The binder covers a largely helical surface of a bacterial DUF86 domain-containing protein, where nonpolar side chains lie among polar and charged ones and adjoining loops complete the site.

Target sequence: MLHRDLSSLADILVAARLVQMFVVGADRDTFETDLMRQSAVMRQLEIIGEATKRLSEAFRGSHPEIPWRQMAGMRDILIHDYDDVDLDEVWNVTTISIPELIRQIEPLVPPEEQV

Starting sequence of the 94-residue minibinder: RSLKEILEESFERFKAAIGGEDEELERLAERFFELILAALDGDVEKTGRSFSEREALFLVAIFAEAVQALSAGNLSFEQTKAALRAIMRQEFGQ

Structure prediction before any mutation:
Amino acid sequence: MLHRDLSSLADILVAARLVQMFVVGADRDTFETDLMRQSAVMRQLEIIGEATKRLSEAFRGSHPEIPWRQMAGMRDILIHDYDDVDLDEVWNVTTISIPELIRQIEPLVPPEEQV
Amino acid sequence: RSLKEILEESFERFKAAIGGEDEELERLAERFFELILAALDGDVEKTGRSFSEREALFLVAIFAEAVQALSAGNLSFEQTKAALRAIMRQEFGQ
Repeated sequence: MLHRDLSSLADILVAARLVQMFVVGADRDTFETDLMRQSAVMRQLEIIGEATKRLSEAFRGSHPEIPWRQMAGMRDILIHDYDDVDLDEVWNVTTISIPELIRQIEPLVPPEEQV
Repeated sequence: RSLKEILEESFERFKAAIGGEDEELERLAERFFELILAALDGDVEKTGRSFSEREALFLVAIFAEAVQALSAGNLSFEQTKAALRAIMRQEFGQ
């Protein structure tokens, strides 16, 4: 594993954990009306997508069980204008995809890189 | 209301929520507040890069959300410190 791949994985894990922290105590209805929470979550999804694109092809090829295309595409839900963002998709990514992503990435990142 | 006004109000709420009970959290909150102000002012020397208006909105939103979560009792002081360190590293390389 390249050192830069480890750095990118650590960035993904940190951002994913921040998504979870930003939605503590929220449901779909409160998320829809909370612009600041939406923006905080969307920034982290953008970081995840960008960091995934920085991973080497060799590393991604060695972990085909991980949905790299979906992760890289997390930024795409945000690409043009936050007024047109599909909040159902953001919420589904936050509540379904992010916990699974953490489960898959966490074993790949040494504890000292997870801070 | 402007991003600066939201940020300043959030910082006052942050200090009130800490209530003088954790000096390290106060220092982290103040450091993050100053970095966000520098980003809004375009001070690349302090922030290490330029930030677009959209990126500046994200920084203010992240700060405001951390304050909200702490005030609501959804984060401990230790969790808030960890989040601030992670975010400042993410956004400013700090």

All structures and binding effects described here are computational predictions, not laboratory measurements. Each step makes one substitution in the parent sequence, meaning the best design so far, and is compared with it.

### Step 1: E91→I

With E91→I, in binder helix 4, the modelled interface deteriorates sharply. The glutamate forms a salt bridge with target R43, which isoleucine cannot do. The variant cannot be placed reliably on the target, so its contacts are unknown, but loss of the charge pair is a likely cause. E91 is retained.

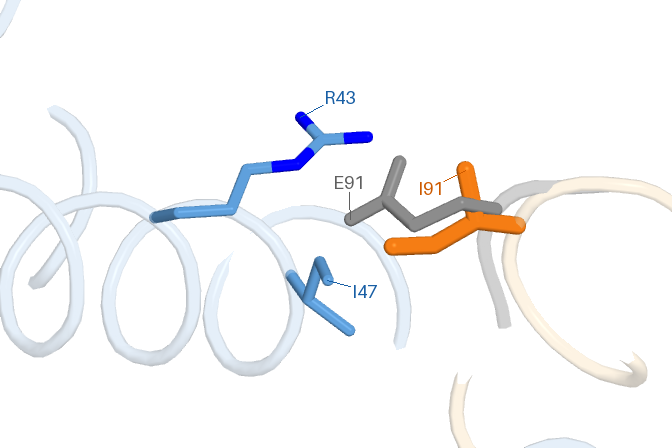
E91→I overlaid on the parent's pose, with the old side chain gray, the new one orange and target R43 and I47 blue. Throughout, dashed lines are the polar contacts of just the one model drawn; the discussion ignores those that don't recur across predictions.

### Step 2: F58→I

F58→I, in helix 3, is predicted to be tolerated, without gain, and is not kept. Phenylalanine lies against target S39, R43 and Y82, whereas isoleucine reaches only R43. The ring's additional contacts appear to contribute little.

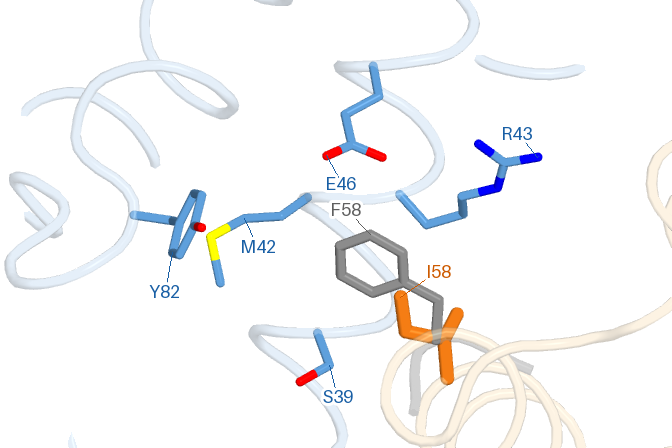
F58→I beside target S39, R43 and Y82.

### Step 3: E65→V

The helix 3 substitution E65→V outperforms the parent sequence in silico by a wide margin. Glutamate contacts target F22 and A40 and forms a salt bridge with R37, but it also sits near the like charge of D34. Valine rests against target F22, M36 and R37, while binder I6 gains contact with target M36 and binder I87 with target F22. Removing a carboxylate from this partly nonpolar patch, and with it the repulsion, probably outweighs the lost salt bridge. V65 is carried forward.

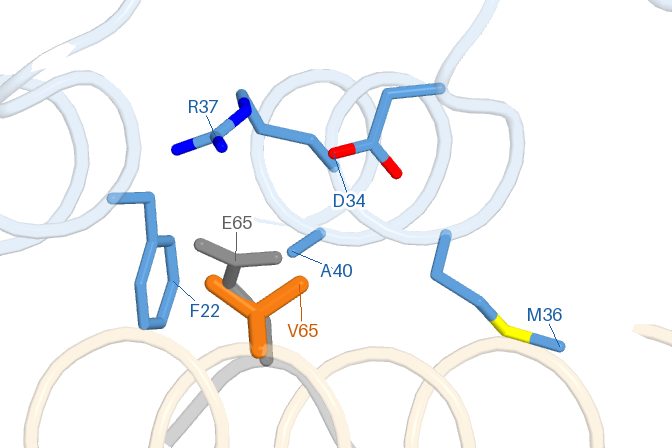
E65→V among target F22, D34, M36, R37 and A40.

### Step 4: N74→W

N74→W, in a binder loop, is disfavored by the calculation. Asparagine touches target V24. Tryptophan extends to G25 as well, but the neighboring binder residue L75 loses its contact with target M21. The bulky ring may disturb the seating of the loop, and N74 stays.

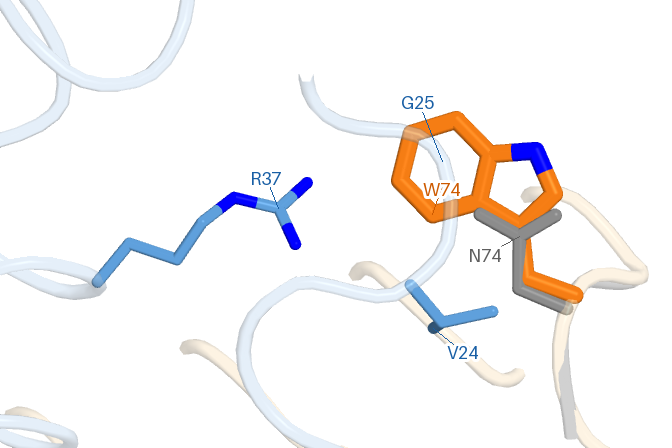
N74→W near target V24, G25 and R37.

### Step 5: L57→Q

L57→Q, in helix 3, is level with the parent sequence by the score. Neither side chain makes a persistent target contact, which may explain the indifference to polarity. A new contact between binder A83 and target M21 brings no evident benefit, and L57 remains.

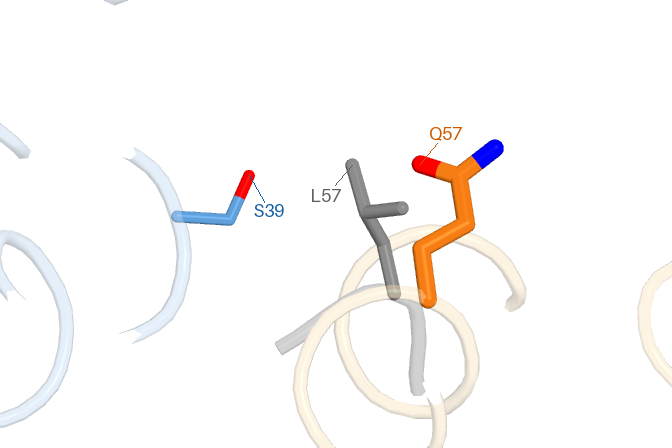
L57→Q with target S39.

### Step 6: Q90→Y

The calculation is neutral toward Q90→Y, in helix 4. Glutamine hydrogen-bonds to target Q44 and lies against I47. Tyrosine gives up the hydrogen bond, keeps I47 and reaches target D11, while binder R54 gains a salt bridge with target E46. These changes may offset one another, and the substitution is not adopted.

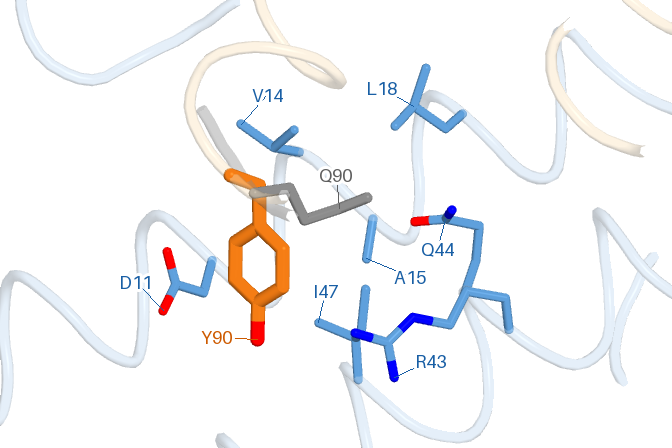
Q90→Y amid target residues including D11, Q44 and I47.

### Step 7: A61→W

A61→W, in helix 3, is predicted to be severely damaging. Alanine sits against target M36. Tryptophan also reaches R37 and A40, but the binder shifts on the target. Binder L57 and F58 move onto target M36, and F58 onto A40 too, while binder I6 leaves M36 and both R54 and F58 leave target Y82. The ring seems too large for the original arrangement, and A61 is kept.

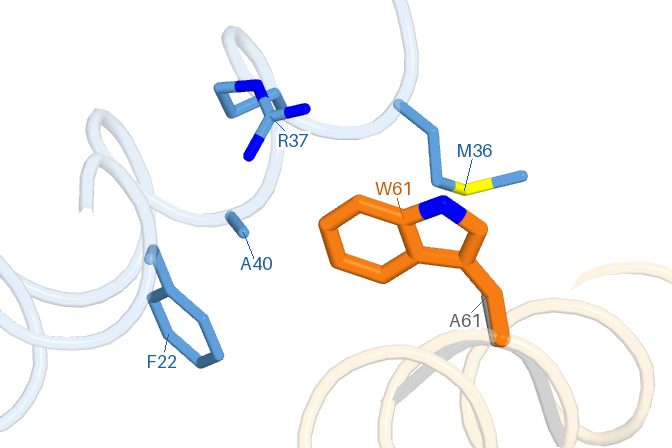
A61→W with target M36, R37 and A40, the parent binder overlaid on the variant's pose.

### Step 8: N74→M

The loop substitution N74→M underperforms in silico and is set aside. Like tryptophan, methionine adds target G25 to the existing V24 contact. Here the losses fall elsewhere, as binder R54 and F58 part from target Y82. Reaching G25 evidently does not ensure a gain, although the contacts do not establish the cause of the decline.

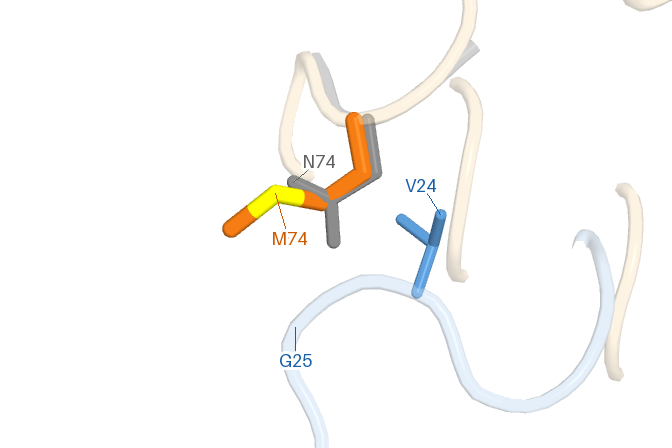
N74→M beside target V24 and G25.

### Step 9: I87→L

With I87→L, in helix 4, the modelled interface neither improves nor deteriorates. Both isomers contact target L18 and F22, suggesting that this nonpolar patch accepts either branching pattern. A salt bridge from binder R54 to target E46 again appears without a net gain. The parent sequence keeps I87.

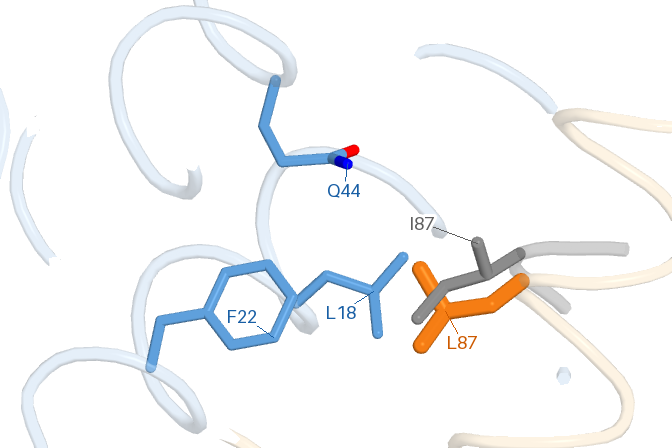
I87→L with target L18, F22 and Q44.

### Step 10: A66→L

A66→L, in helix 3, is favored by the calculation. Alanine has no stable contact with the target, whereas leucine reaches F22, the target ring already touched by binder V65 and I87. Fuller burial of that ring plausibly accounts for the gain, which comes despite binder R54 losing contact with target Y82. L66 joins the parent sequence.

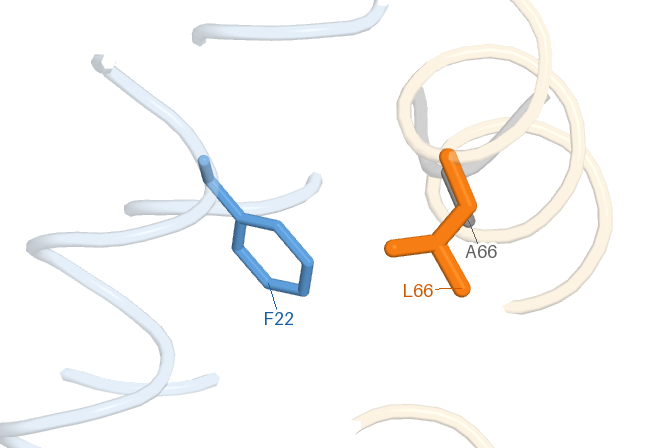
A66→L next to target F22.

### Step 11: A61→G

A61→G is inferior by the score and is dropped. The alanine methyl group rests on target M36, which glycine only grazes. Glycine also tends to destabilize helices, so both reduced packing and a looser helix 3 may contribute.

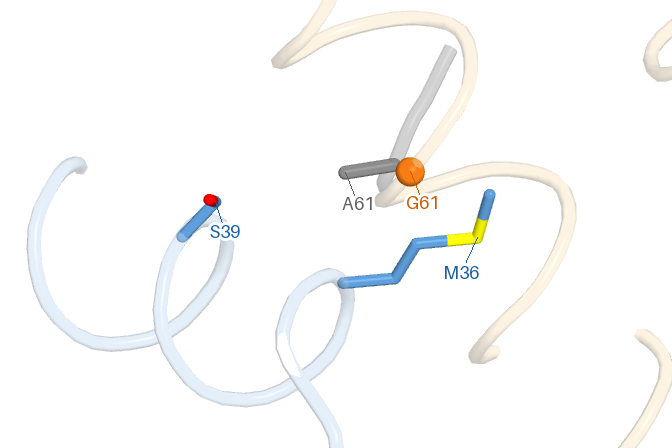
A61→G near target M36 and S39.

### Step 12: L66→Y

L66→Y greatly underperforms the parent sequence in silico. Tyrosine still meets target F22, and binder Q79 gains contact with target M21. However, binder I87 separates from target L18 and F22, and binder N74 loses a hydrogen bond to the backbone of target V24. The larger, rigid side chain probably crowds its neighbors off the patch. L66 is retained.

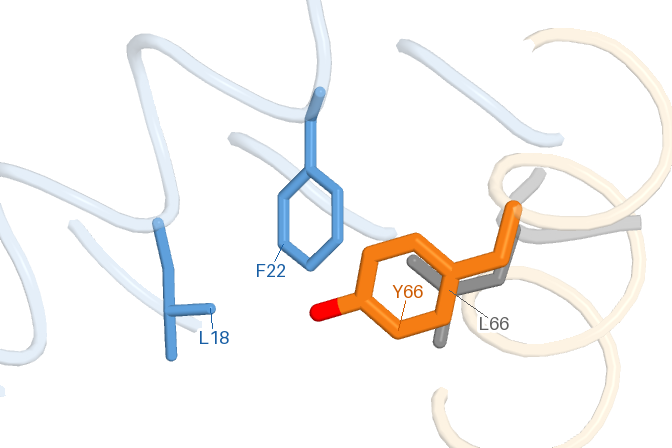
L66→Y beside target L18 and F22.

### Step 13: A61→W

A61→W, now made in the parent sequence carrying L66, is disfavored by the calculation. Tryptophan spreads from target M36 to L35 and S39, but binder I6, F58 and V65 lose their respective contacts with target M36, R43 and R37. In both backgrounds, bulk here appears to come at the expense of surrounding packing. Alanine stays.

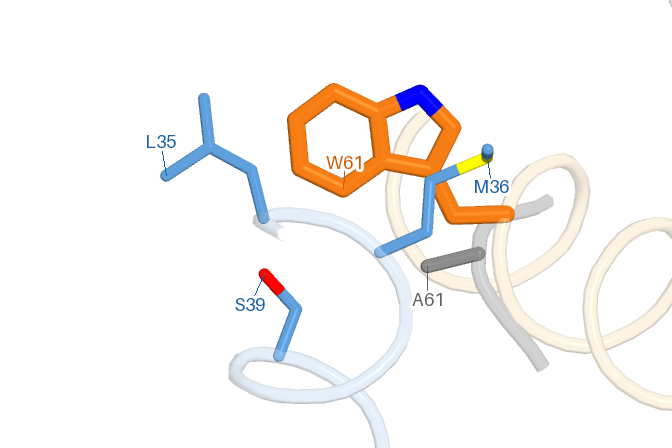
A61→W with target L35, M36 and S39.

### Step 14: I62→Q

I62→Q, in helix 3, is predicted to be advantageous. Glutamine preserves the contacts of isoleucine with target F22 and A40, adds R43 and forms a hydrogen bond to Q44. Binder L57, A61 and V65 also gain contacts with target M36, S39 and A40, respectively, although binder I6 loses M36. Glutamine likely suits this border between nonpolar and polar surface because its methylene groups can pack while its amide finds a partner. Q62 is carried forward.

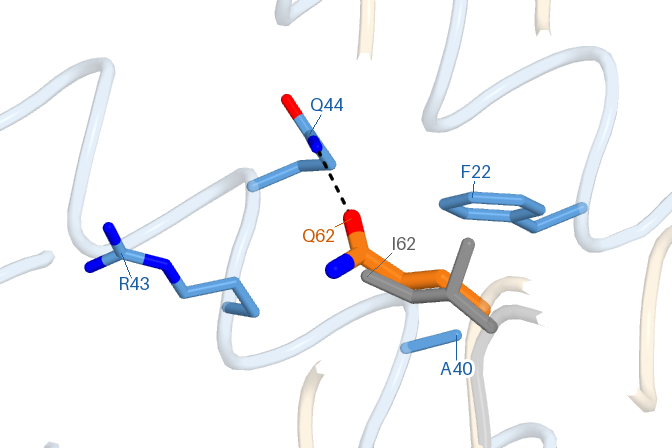
I62→Q among target F22, A40, R43 and Q44.

### Step 15: L66→M

L66→M performs about as well as the parent sequence in silico and is not adopted. Methionine gives up leucine's contact with target F22 and only brushes M21, while binder A83 gains contact with that same target methionine. This may compensate, but the contacts do not fully explain the tolerance.

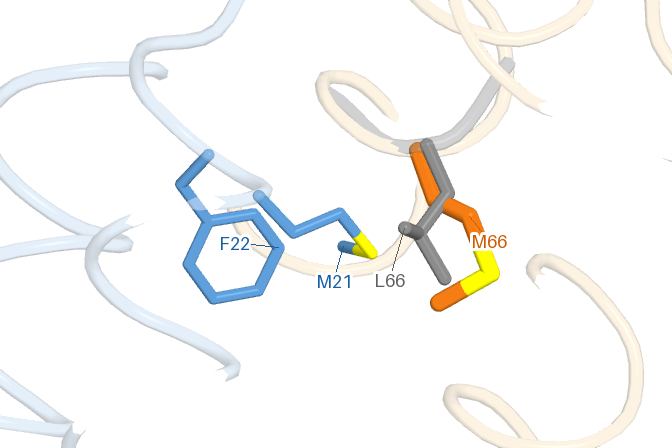
L66→M near target M21 and F22.

### Step 16: F58→Q

F58→Q is neither favored nor disfavored by the calculation. Glutamine loses the ring's contact with target S39 but still lies along R43, as isoleucine does in step 2. An aromatic side chain therefore seems dispensable here, though F58 remains in the parent sequence.

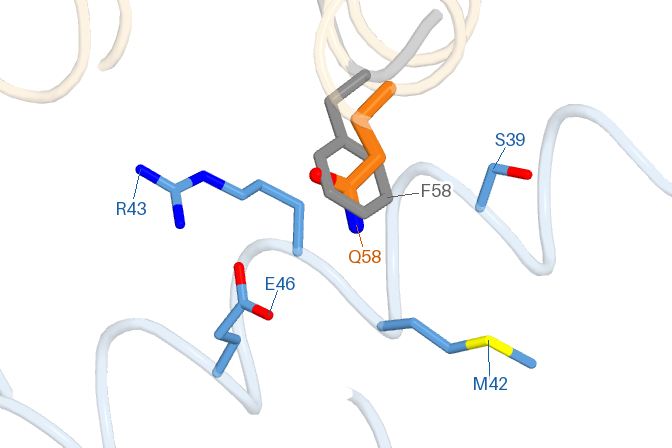
F58→Q beside target S39, M42, R43 and E46.

### Step 17: N74→L

N74→L is predicted to be tolerated, with no advantage, and N74 is kept. Leucine, close to asparagine in size and shape, likewise touches only target V24. Taken with the tryptophan and methionine variants, this suggests that side-chain length matters more than polarity at this loop position.

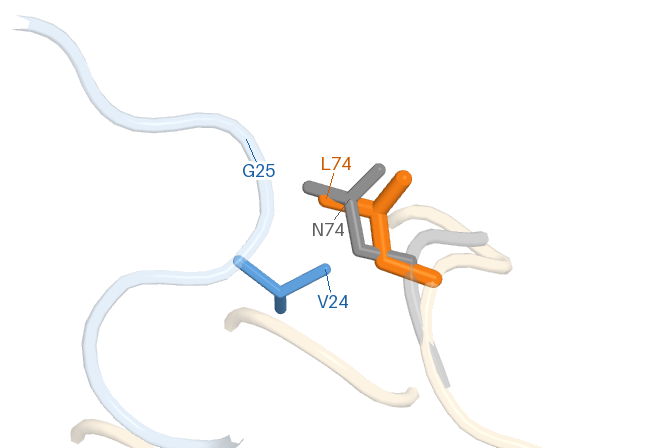
N74→L with target V24 and G25.

### Final design and predicted preferences

The best design overall comes from step 14 and combines E65→V, A66→L and I62→Q. It is far superior to the starting design by the score, and its interface is predicted with confidence.

Final sequence: RSLKEILEESFERFKAAIGGEDEELERLAERFFELILAALDGDVEKTGRSFSEREALFLVAQFAVLVQALSAGNLSFEQTKAALRAIMRQEFGQ

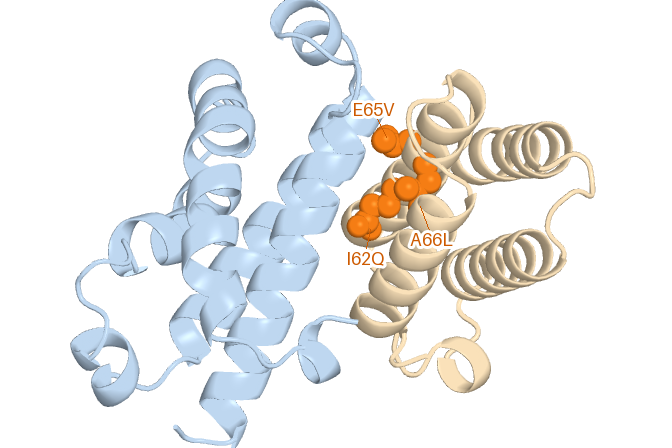
The final complex, with the target pale blue, the binder pale orange and side chains that differ from the start shown as orange spheres.

The predictions favor a binder whose helices 3 and 4 cover target L18, F22, M36 and A40 with modestly sized aliphatic side chains: alanine at 61, valine at 65, leucine or methionine at 66, and isoleucine or leucine at 87. Beside this patch they favor matched polar partners, with glutamine at 62 hydrogen-bonding to target Q44 and glutamate at 91 pairing with target R43. Binder positions 57, 58 and 90 accept the alternatives tried, and position 74 suits a compact residue, asparagine or leucine, against target V24.

The predictions disfavor an acidic side chain at 65 near target D34, isoleucine in place of E91, tryptophan or glycine at 61, tyrosine at 66, and long side chains at 74. At these last three positions, larger residues touch the target but cost the binder contacts elsewhere.